What succinate dehydrogenase assembly factor 2 asks of a nanobody

The target is succinate dehydrogenase assembly factor 2 from Candidatus Legionella polyplacis, and the binder is a nanobody; each chain is numbered sequentially as shown.

Target sequence: MINSILSKRYRKIKWRCRRGILELDLIFRKFVNNNISLLSNKQLFFFEILINYDDQVLFDWFMGYKFPSDKNIQNIIETININNFIYK

Starting nanobody, the first parent sequence: QVQLVESGGGLVQAGGSLTLSCVASGRTSDIVIMGWFRQAPGKEREFVAAIGRSGVNTNYADSVKGRFTISRDDAKNTVYLQMNSLKPEETAVYYCAADNRSYALGMRGNIKYWGQGTQVTVSS

Every structure and every effect on binding described here is computed from models, and none has been tested in the laboratory.

Q: What happens when S54D in CDR2 is combined with Y103K in CDR3?

A: The S54D/Y103K mutant is disfavored by the calculation, so the parent sequence stays as it is. In the parent, the binder's Ser54 makes a backbone hydrogen bond and a further hydrogen bond to target Glu78, while Tyr103 lies against target Asn84. The model finds no trustworthy placement for the mutant, so its new contacts are unknown. One likely problem is charge: Asp54 would bring a negative group to the negative Glu78. The share due to Lys103 can't be separated.

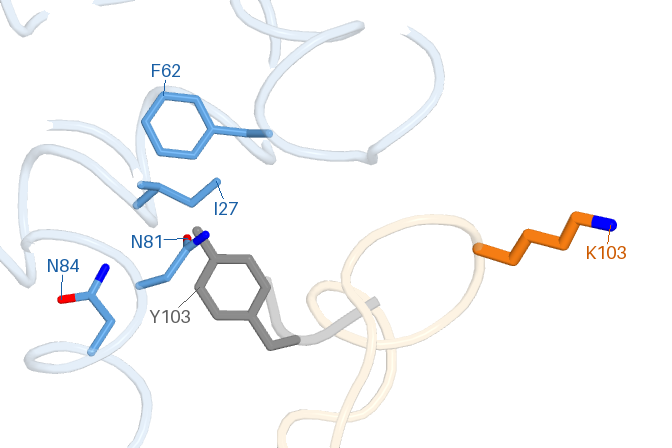
Close-up of Y103K laid onto the earlier design's pose, with the old side chain gray, the new one orange and target residues Ile27, Phe62, Asn81 and Asn84 blue. These views use one predicted model apiece and draw its polar contacts as dashes; some don't hold up in repeat predictions, and the text doesn't count them.

Q: What do N57W and N59L, two changes close together in CDR2, do to the parent sequence?

A: N57W/N59L is a far poorer predicted binder and is not kept. Asn57 of the parent hydrogen-bonds to target Asn75, Glu78 and Thr79, and Asn59 rests on target Ile82 and Ile86. The mutant's pose is too uncertain to read. Tryptophan is much larger than asparagine, so crowding at position 57 is a plausible cause. Leu59 should not mind oily isoleucine neighbors, and nothing here shows whether it helps or harms.

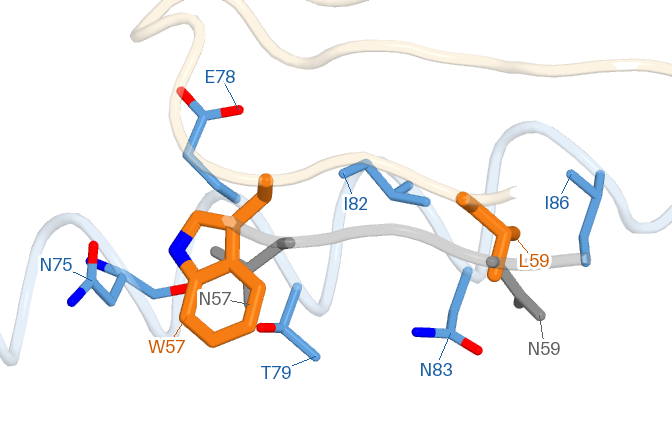
Close-up of N57W and N59L, with target residues Asn75, Glu78, Thr79, Ile82, Asn83 and Ile86.

Q: How does the parent sequence respond to G52R in CDR2 together with M107A in CDR3?

A: The calculation strongly disfavors G52R/M107A, and the parent is unchanged. Gly52 has only slight contact with target Glu78 and Ile82, and Met107 has only slight contact with target Lys30 and Lys88. No reliable pose emerges for the mutant. Arginine's positive charge ought to suit Glu78, so the likelier difficulty is its size, in a place where glycine has no side chain at all.

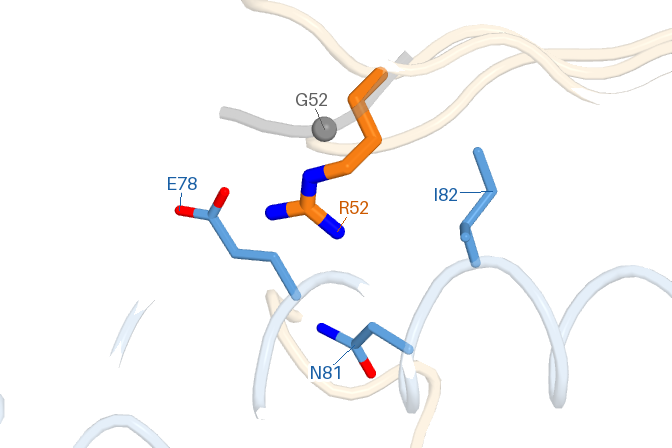
Close-up of G52R, with target residues Glu78, Asn81 and Ile82.

Q: And if position 52 takes a leucine instead, as G52L, alongside D99G in CDR3?

A: G52L/D99G is a poorer predicted binder, and neither change is carried forward. The parent's Asp99 lies against target Phe85, a contact that a glycine, lacking a side chain, can hardly reproduce. Leu52 again puts bulk where there was none. Either could contribute, but the model gives no dependable pose to decide between them.

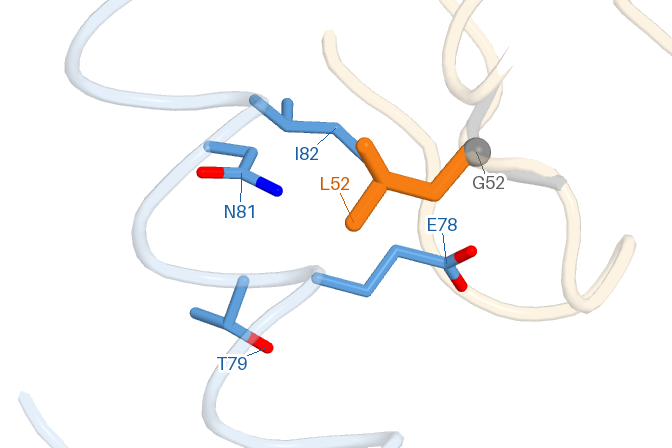
Close-up of G52L laid onto the earlier design's pose, with target residues Glu78, Thr79, Asn81 and Ile82.

Q: What is the effect of I51P in CDR2 with I111L in CDR3?

A: I51P/I111L is disfavored by a wide margin, leaving the parent sequence in place. Ile51 has slight contact with target Ile82, and Ile111 sits against target Phe85. The mutant's placement is unresolved. Proline restricts the backbone, so Pro51 may disturb the shape of CDR2; Leu111 is the milder change chemically, though its own effect is not isolated.

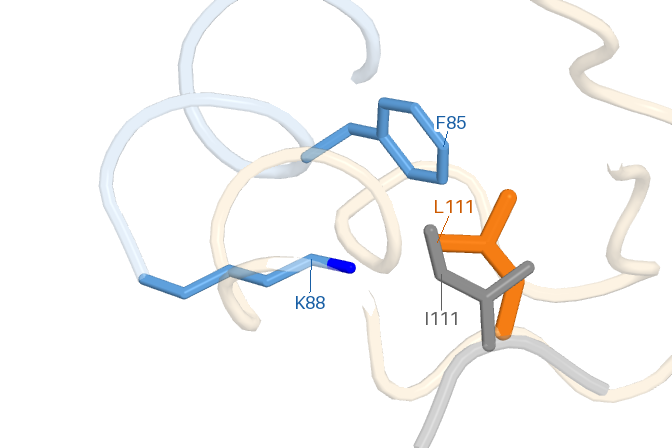
Close-up of I111L laid onto the earlier design's pose, with target residues Phe85 and Lys88.

Q: What if V32L in CDR1 is paired with Y103W in CDR3?

A: V32L/Y103W is favored by the calculation and becomes the new parent sequence. Val32 lightly touches target Glu78 and Asn81; Leu32 instead makes light contact with Phe62, Met63, Gly64 and Asn81. The larger shift is at position 103, where tyrosine lies on target Asn84 but tryptophan lies on target Ile27, taking over a contact that the binder's Ala104 gives up. A broad, mostly nonpolar ring probably suits Ile27, although the two changes are not tested apart.

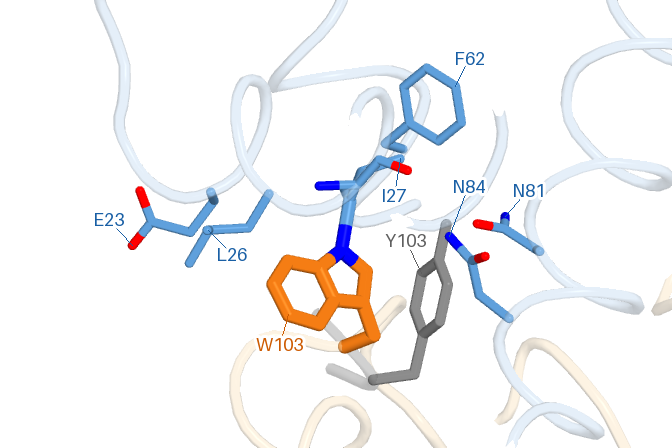
Close-up of Y103W, with target residues Glu23, Leu26, Ile27, Phe62, Asn81 and Asn84.

Q: Does the parent sequence accept I33L in CDR1 with R101K in CDR3?

A: I33L/R101K is a far poorer predicted binder, so Ile33 and Arg101 remain. In the parent, Ile33 packs against target Asn81, Ile82 and Phe85, and Arg101 against target Met63. Both replacements look conservative: leucine is still oily and lysine still positive. With no dependable pose for the mutant, the contacts don't explain so large a drop.

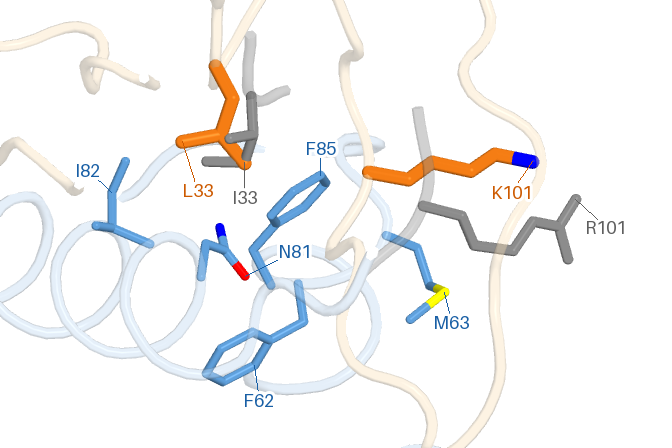
Close-up of I33L and R101K, with target residues Phe62, Met63, Asn81, Ile82 and Phe85.

Q: What follows from R101P and R108L, both in CDR3?

A: This mutant is a better predicted binder, and R101P/R108L joins the parent sequence. Arg101 had rested on target Met63; Pro101 settles on target Asn81, Asn84 and Phe85. Elsewhere in the loop, the side chains of Asn100 and Ser102 now hydrogen-bond to the backbone of target Met63 and Phe62, and Ser102 also packs on Phe62. Position 108 has no steady target contact before or after. A compact, nonpolar proline plausibly fits beside Phe85 better than a long charged arginine, but the pair is judged together.

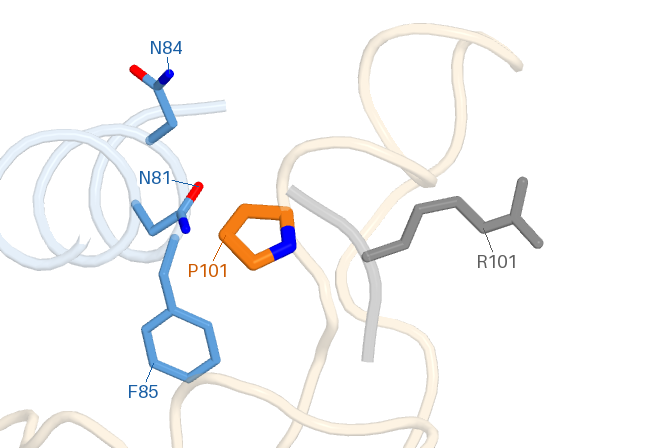
Close-up of R101P, with the old binder laid onto the new pose and target residues Asn81, Asn84 and Phe85.

Q: How does G35S in CDR1 fare together with N100H in CDR3?

A: Badly: the calculation strongly disfavors G35S/N100H, and the parent stands. Position 35 touches target Phe85 only lightly, with glycine or with serine. His100 loses the side-chain hydrogen bond that Asn100 makes to the backbone of Met63. The whole pose moves, and Pro101 leaves Asn81 and Asn84. New contacts, such as Trp103 on Phe85, don't make up for this. Even serine's small side chain may be too much for the space glycine leaves at position 35.

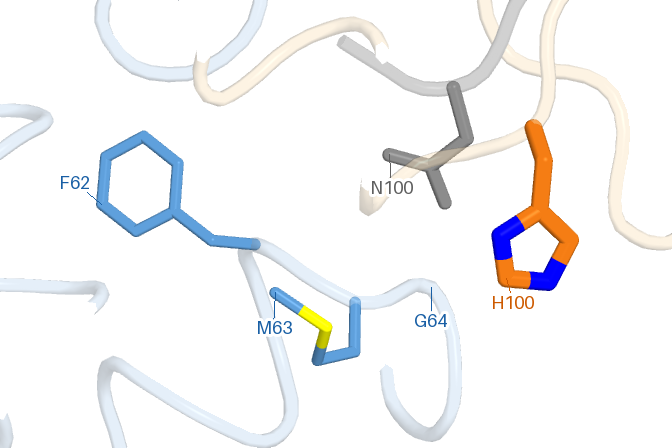
Close-up of N100H, with target residues Phe62, Met63 and Gly64.

Q: What do I33D in CDR1 and G52L in CDR2 do together?

A: I33D/G52L is a poorer predicted binder and is dropped. Ile33 packs on target Asn81, Ile82 and Phe85, whereas Asp33 keeps only Phe85. Leu52 does gain contact with Asn81 and Ile82, but the pose shifts and the hydrogen bonds from Arg53 and Ser54 to Glu78 disappear. A charged aspartate is probably ill suited to the oily Ile82 and Phe85, though Leu52 may share the blame.

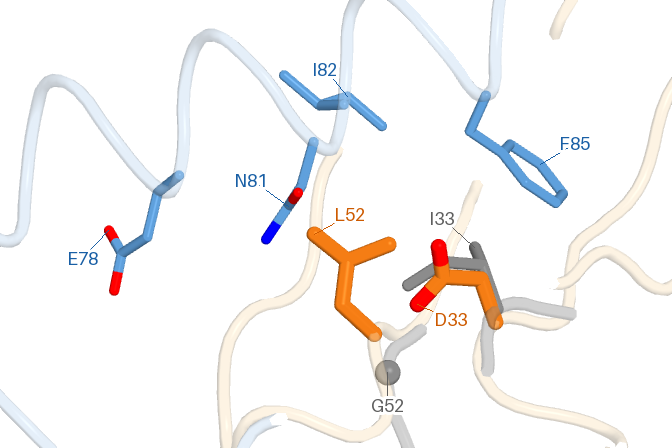
Close-up of I33D and G52L, with the old binder laid onto the new pose and target residues Glu78, Asn81, Ile82 and Phe85.

Q: What about an uncharged polar residue at the same CDR1 position, I33N, joined by P101S in CDR3?

A: I33N/P101S is disfavored by a large margin, and the parent keeps Ile33 and Pro101. Asn33 retains contact with target Asn81, Ile82 and Phe85 and even adds a side-chain hydrogen bond to the backbone of Asn81. Ser101, however, moves from Asn81, Asn84 and Phe85 to Met63, and the hydrogen bonds from Asn100 and Ser102 vanish as the pose shifts. One added hydrogen bond may not repay placing a polar group among oily neighbors.

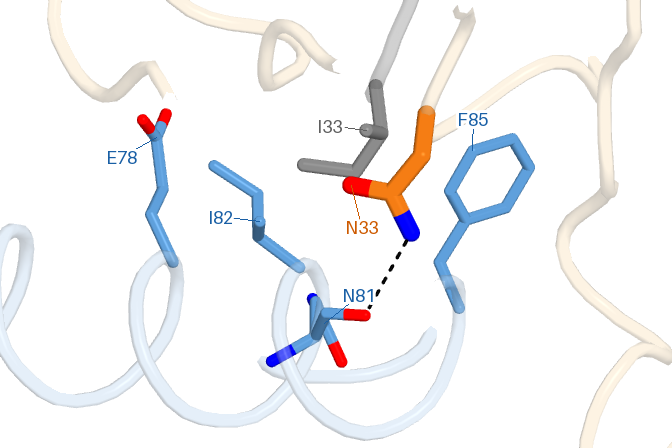
Close-up of I33N, with target residues Glu78, Asn81, Ile82 and Phe85.

Q: Can position 35 in CDR1 hold an aromatic ring, as G35F, with R53N in CDR2?

A: G35F/R53N is a far poorer predicted binder; the parent is retained. Phe35 does pack on target Phe85, but the pose shifts and the binder's Ile33, Ala50 and Ala97 all lose their contact with that same residue. Asn53 keeps the backbone hydrogen bond to Glu78 that Arg53 makes. The likely reason is size, with the new ring pushing its neighbors away from Phe85.

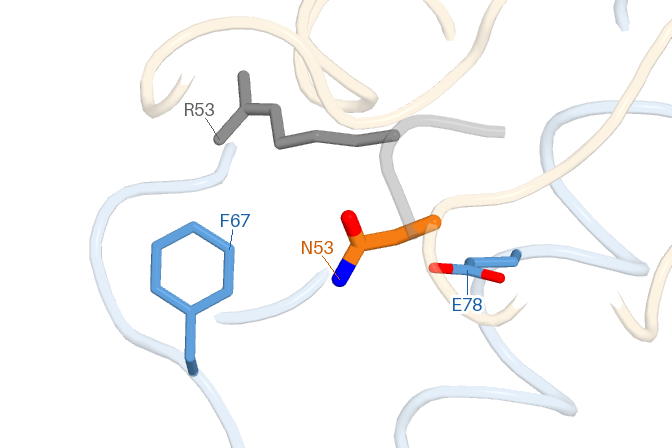
Close-up of R53N, with target residues Phe67 and Glu78.

Q: What happens with two valines, I33V in CDR1 and N57V in CDR2?

A: I33V/N57V is favored by the calculation, and both changes enter the parent sequence. Val33 keeps the contacts of Ile33 with target Asn81, Ile82 and Phe85. At position 57, the hydrogen bonds from asparagine to Asn75 and Glu78 go, and valine instead packs on Asn75, Glu78, Thr79 and Ile82. The binder's Asn59 also packs on Ile82 now. A small nonpolar side chain near Ile82 may be worth more than the lost hydrogen bonds, though the gain belongs to the pair.

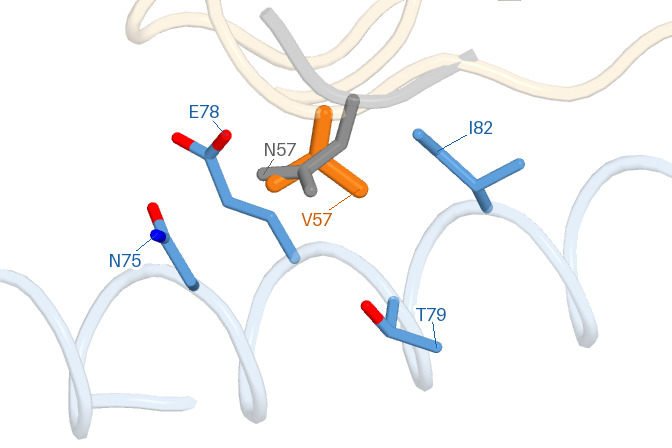
Close-up of N57V, with target residues Asn75, Glu78, Thr79 and Ile82.

Q: What is the result of L105R and K112F, both in CDR3?

A: L105R/K112F comes out about level with the parent sequence, which therefore stays. Leu105 has only faint contact with target Glu23 and Leu26, and Arg105 has none that is steady. Phe112, by contrast, packs on Phe85 and Lys88, where Lys112 touched nothing reliably. The small loss and the new contact may simply offset each other.

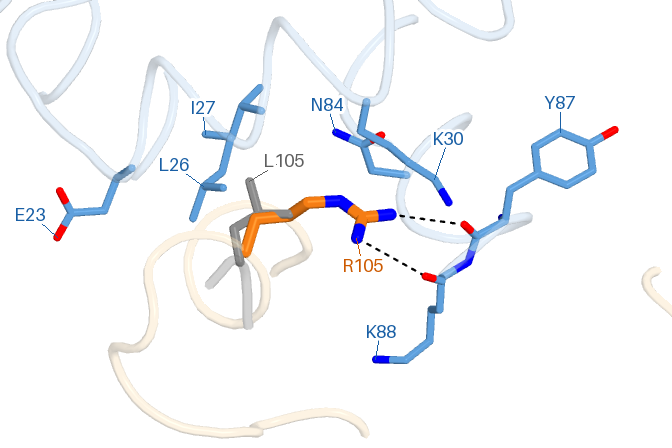
Close-up of L105R, with target residues Glu23, Leu26, Ile27, Lys30, Asn84, Tyr87 and Lys88.

Q: How does L32Y in CDR1 do with T58N in CDR2?

A: The calculation sees no real difference for L32Y/T58N, and the parent is kept. Leu32 packs on target Gly64; Tyr32 adds Glu78 and Asn81 and a hydrogen bond to Gln74. Position 58 keeps its slight contact with Ile82. Meanwhile Asn59 loses Ile82, and Ser102 loses its hydrogen bond to the backbone of Phe62, which may cancel what the larger, more polar tyrosine gains.

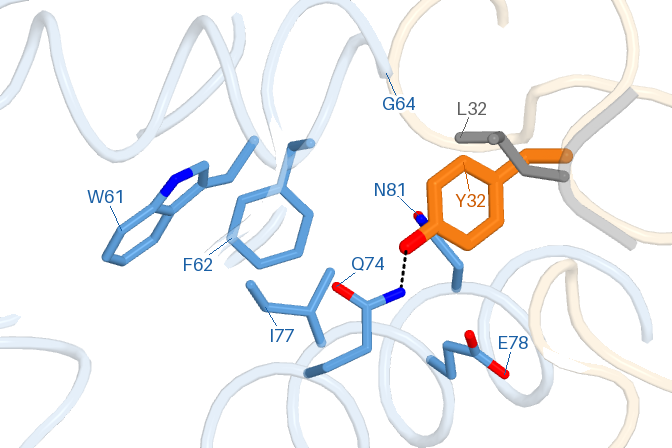
Close-up of L32Y, with target residues Trp61, Phe62, Gly64, Gln74, Ile77, Glu78 and Asn81.

Q: And R53K in CDR2 with L105K in CDR3?

A: R53K/L105K is predicted to bind about as well as the parent, so it is not adopted. Lys53 packs on target Phe67, which Arg53 only grazes along with Glu78. Lys105 lacks the faint contact of Leu105 with Glu23 and Leu26. The positive charge at position 53 is preserved, which fits the small effect.

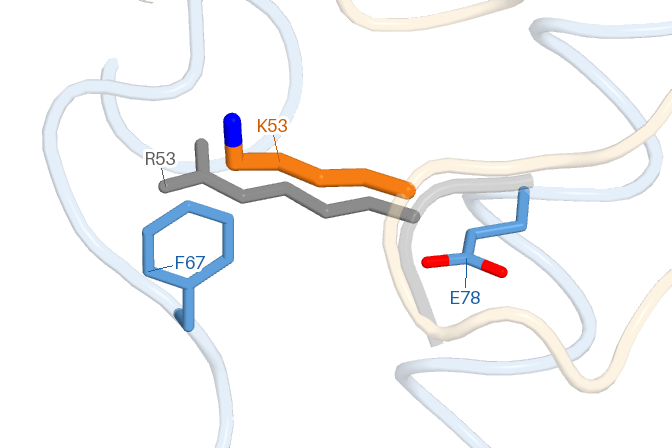
Close-up of R53K, with target residues Phe67 and Glu78.

Q: What do N100D and G106S, both in CDR3, change?

A: Very little on balance: N100D/G106S ranks level with the parent sequence, which remains in place. Asp100 loses the side-chain hydrogen bond to the backbone of Met63. Ser106 gains a hydrogen bond to target Lys88 and packs on it, where Gly106 had no steady contact. Pro101 also trades Asn81 and Asn84 for Met63. Serine's polar group suits Lys88 and may compensate for what is lost at position 100.

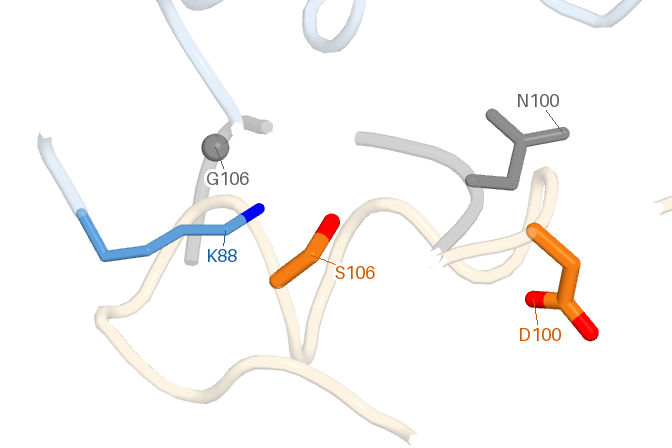
Close-up of G106S and N100D, with the old binder laid onto the new pose and target residue Lys88.

Q: What if G35D in CDR1 is joined by A50S in CDR2?

A: G35D/A50S is strongly disfavored, and the parent sequence holds. Ala50 packs on target Phe85, but Ser50 only skims Ile82 and Ile86, and Asp35 has no steady contact. The pose shifts, the binder's Phe37 comes off Phe85, and the salt bridge between the binder's Asp99 and target Lys88 breaks. A negative charge beside the oily Phe85 is a plausible cause, but Ser50 can't be cleared.

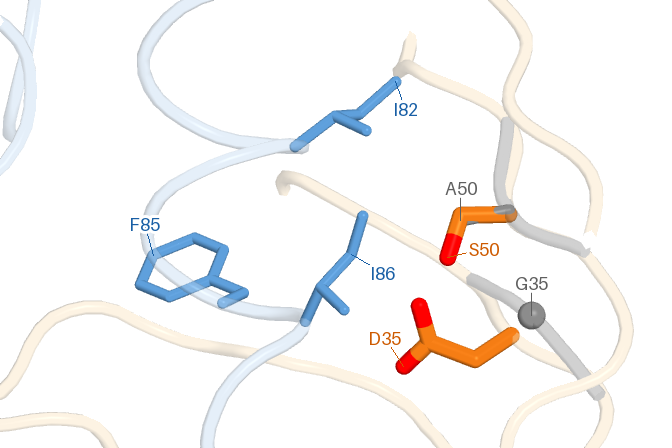
Close-up of A50S and G35D, with target residues Ile82, Phe85 and Ile86.

Q: Which sequence is the overall best, and what does this target want from a binder?

A: The best is the last parent sequence, which carries V32L/I33V/N57V/R101P/Y103W/R108L and is a far better predicted binder than the starting nanobody. Its modeled interface earns only moderate confidence.

Final nanobody: QVQLVESGGGLVQAGGSLTLSCVASGRTSDILVMGWFRQAPGKEREFVAAIGRSGVVTNYADSVKGRFTISRDDAKNTVYLQMNSLKPEETAVYYCAADNPSWALGMLGNIKYWGQGTQVTVSS

The predictions favor a binder built around target Phe85, with Ile82 and Ile86 beside it. Phe37, Ala50, Asp99, Pro101 and Ile111 of the binder all meet Phe85, and Phe47 meets Ile86. Position 33 favors a branched, oily side chain: isoleucine and valine both serve, while leucine, aspartate and asparagine each appear only in disfavored pairs. Position 57 seems to suit a small nonpolar valine better than a bulky tryptophan.

In CDR3, proline at 101 and tryptophan at 103 each arrive in a favored pair, while lysine or serine at 101 and lysine at 103 occur in disfavored ones. Around them, polar contacts add support: Ser54 to Glu78, Asp99 to Lys88, and Ser102 to Asn81 and the backbone of Phe62. The Asn100 hydrogen bond looks replaceable, since the aspartate mutant holds level when Ser106 is added.

Positions 32, 53 and 105 are more forgiving, with leucine or tyrosine at 32, arginine or lysine at 53, and leucine, arginine or lysine at 105 all tolerated in at least one pairing. The clearest caution is to leave the glycines at 35 and 52 alone: every mutant that fills either one is disfavored, whatever its partner. It also seems wise to avoid proline at 51 and a negative charge at 54 facing Glu78, though both rest on paired changes.

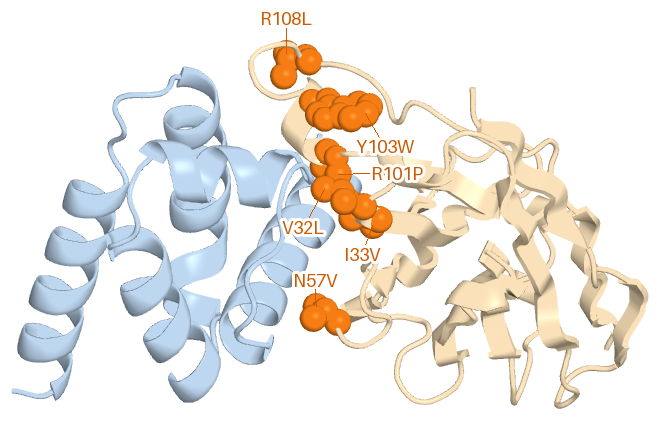
The whole final complex, with the target pale blue, the binder pale orange and the side chains that differ from the start shown as orange spheres.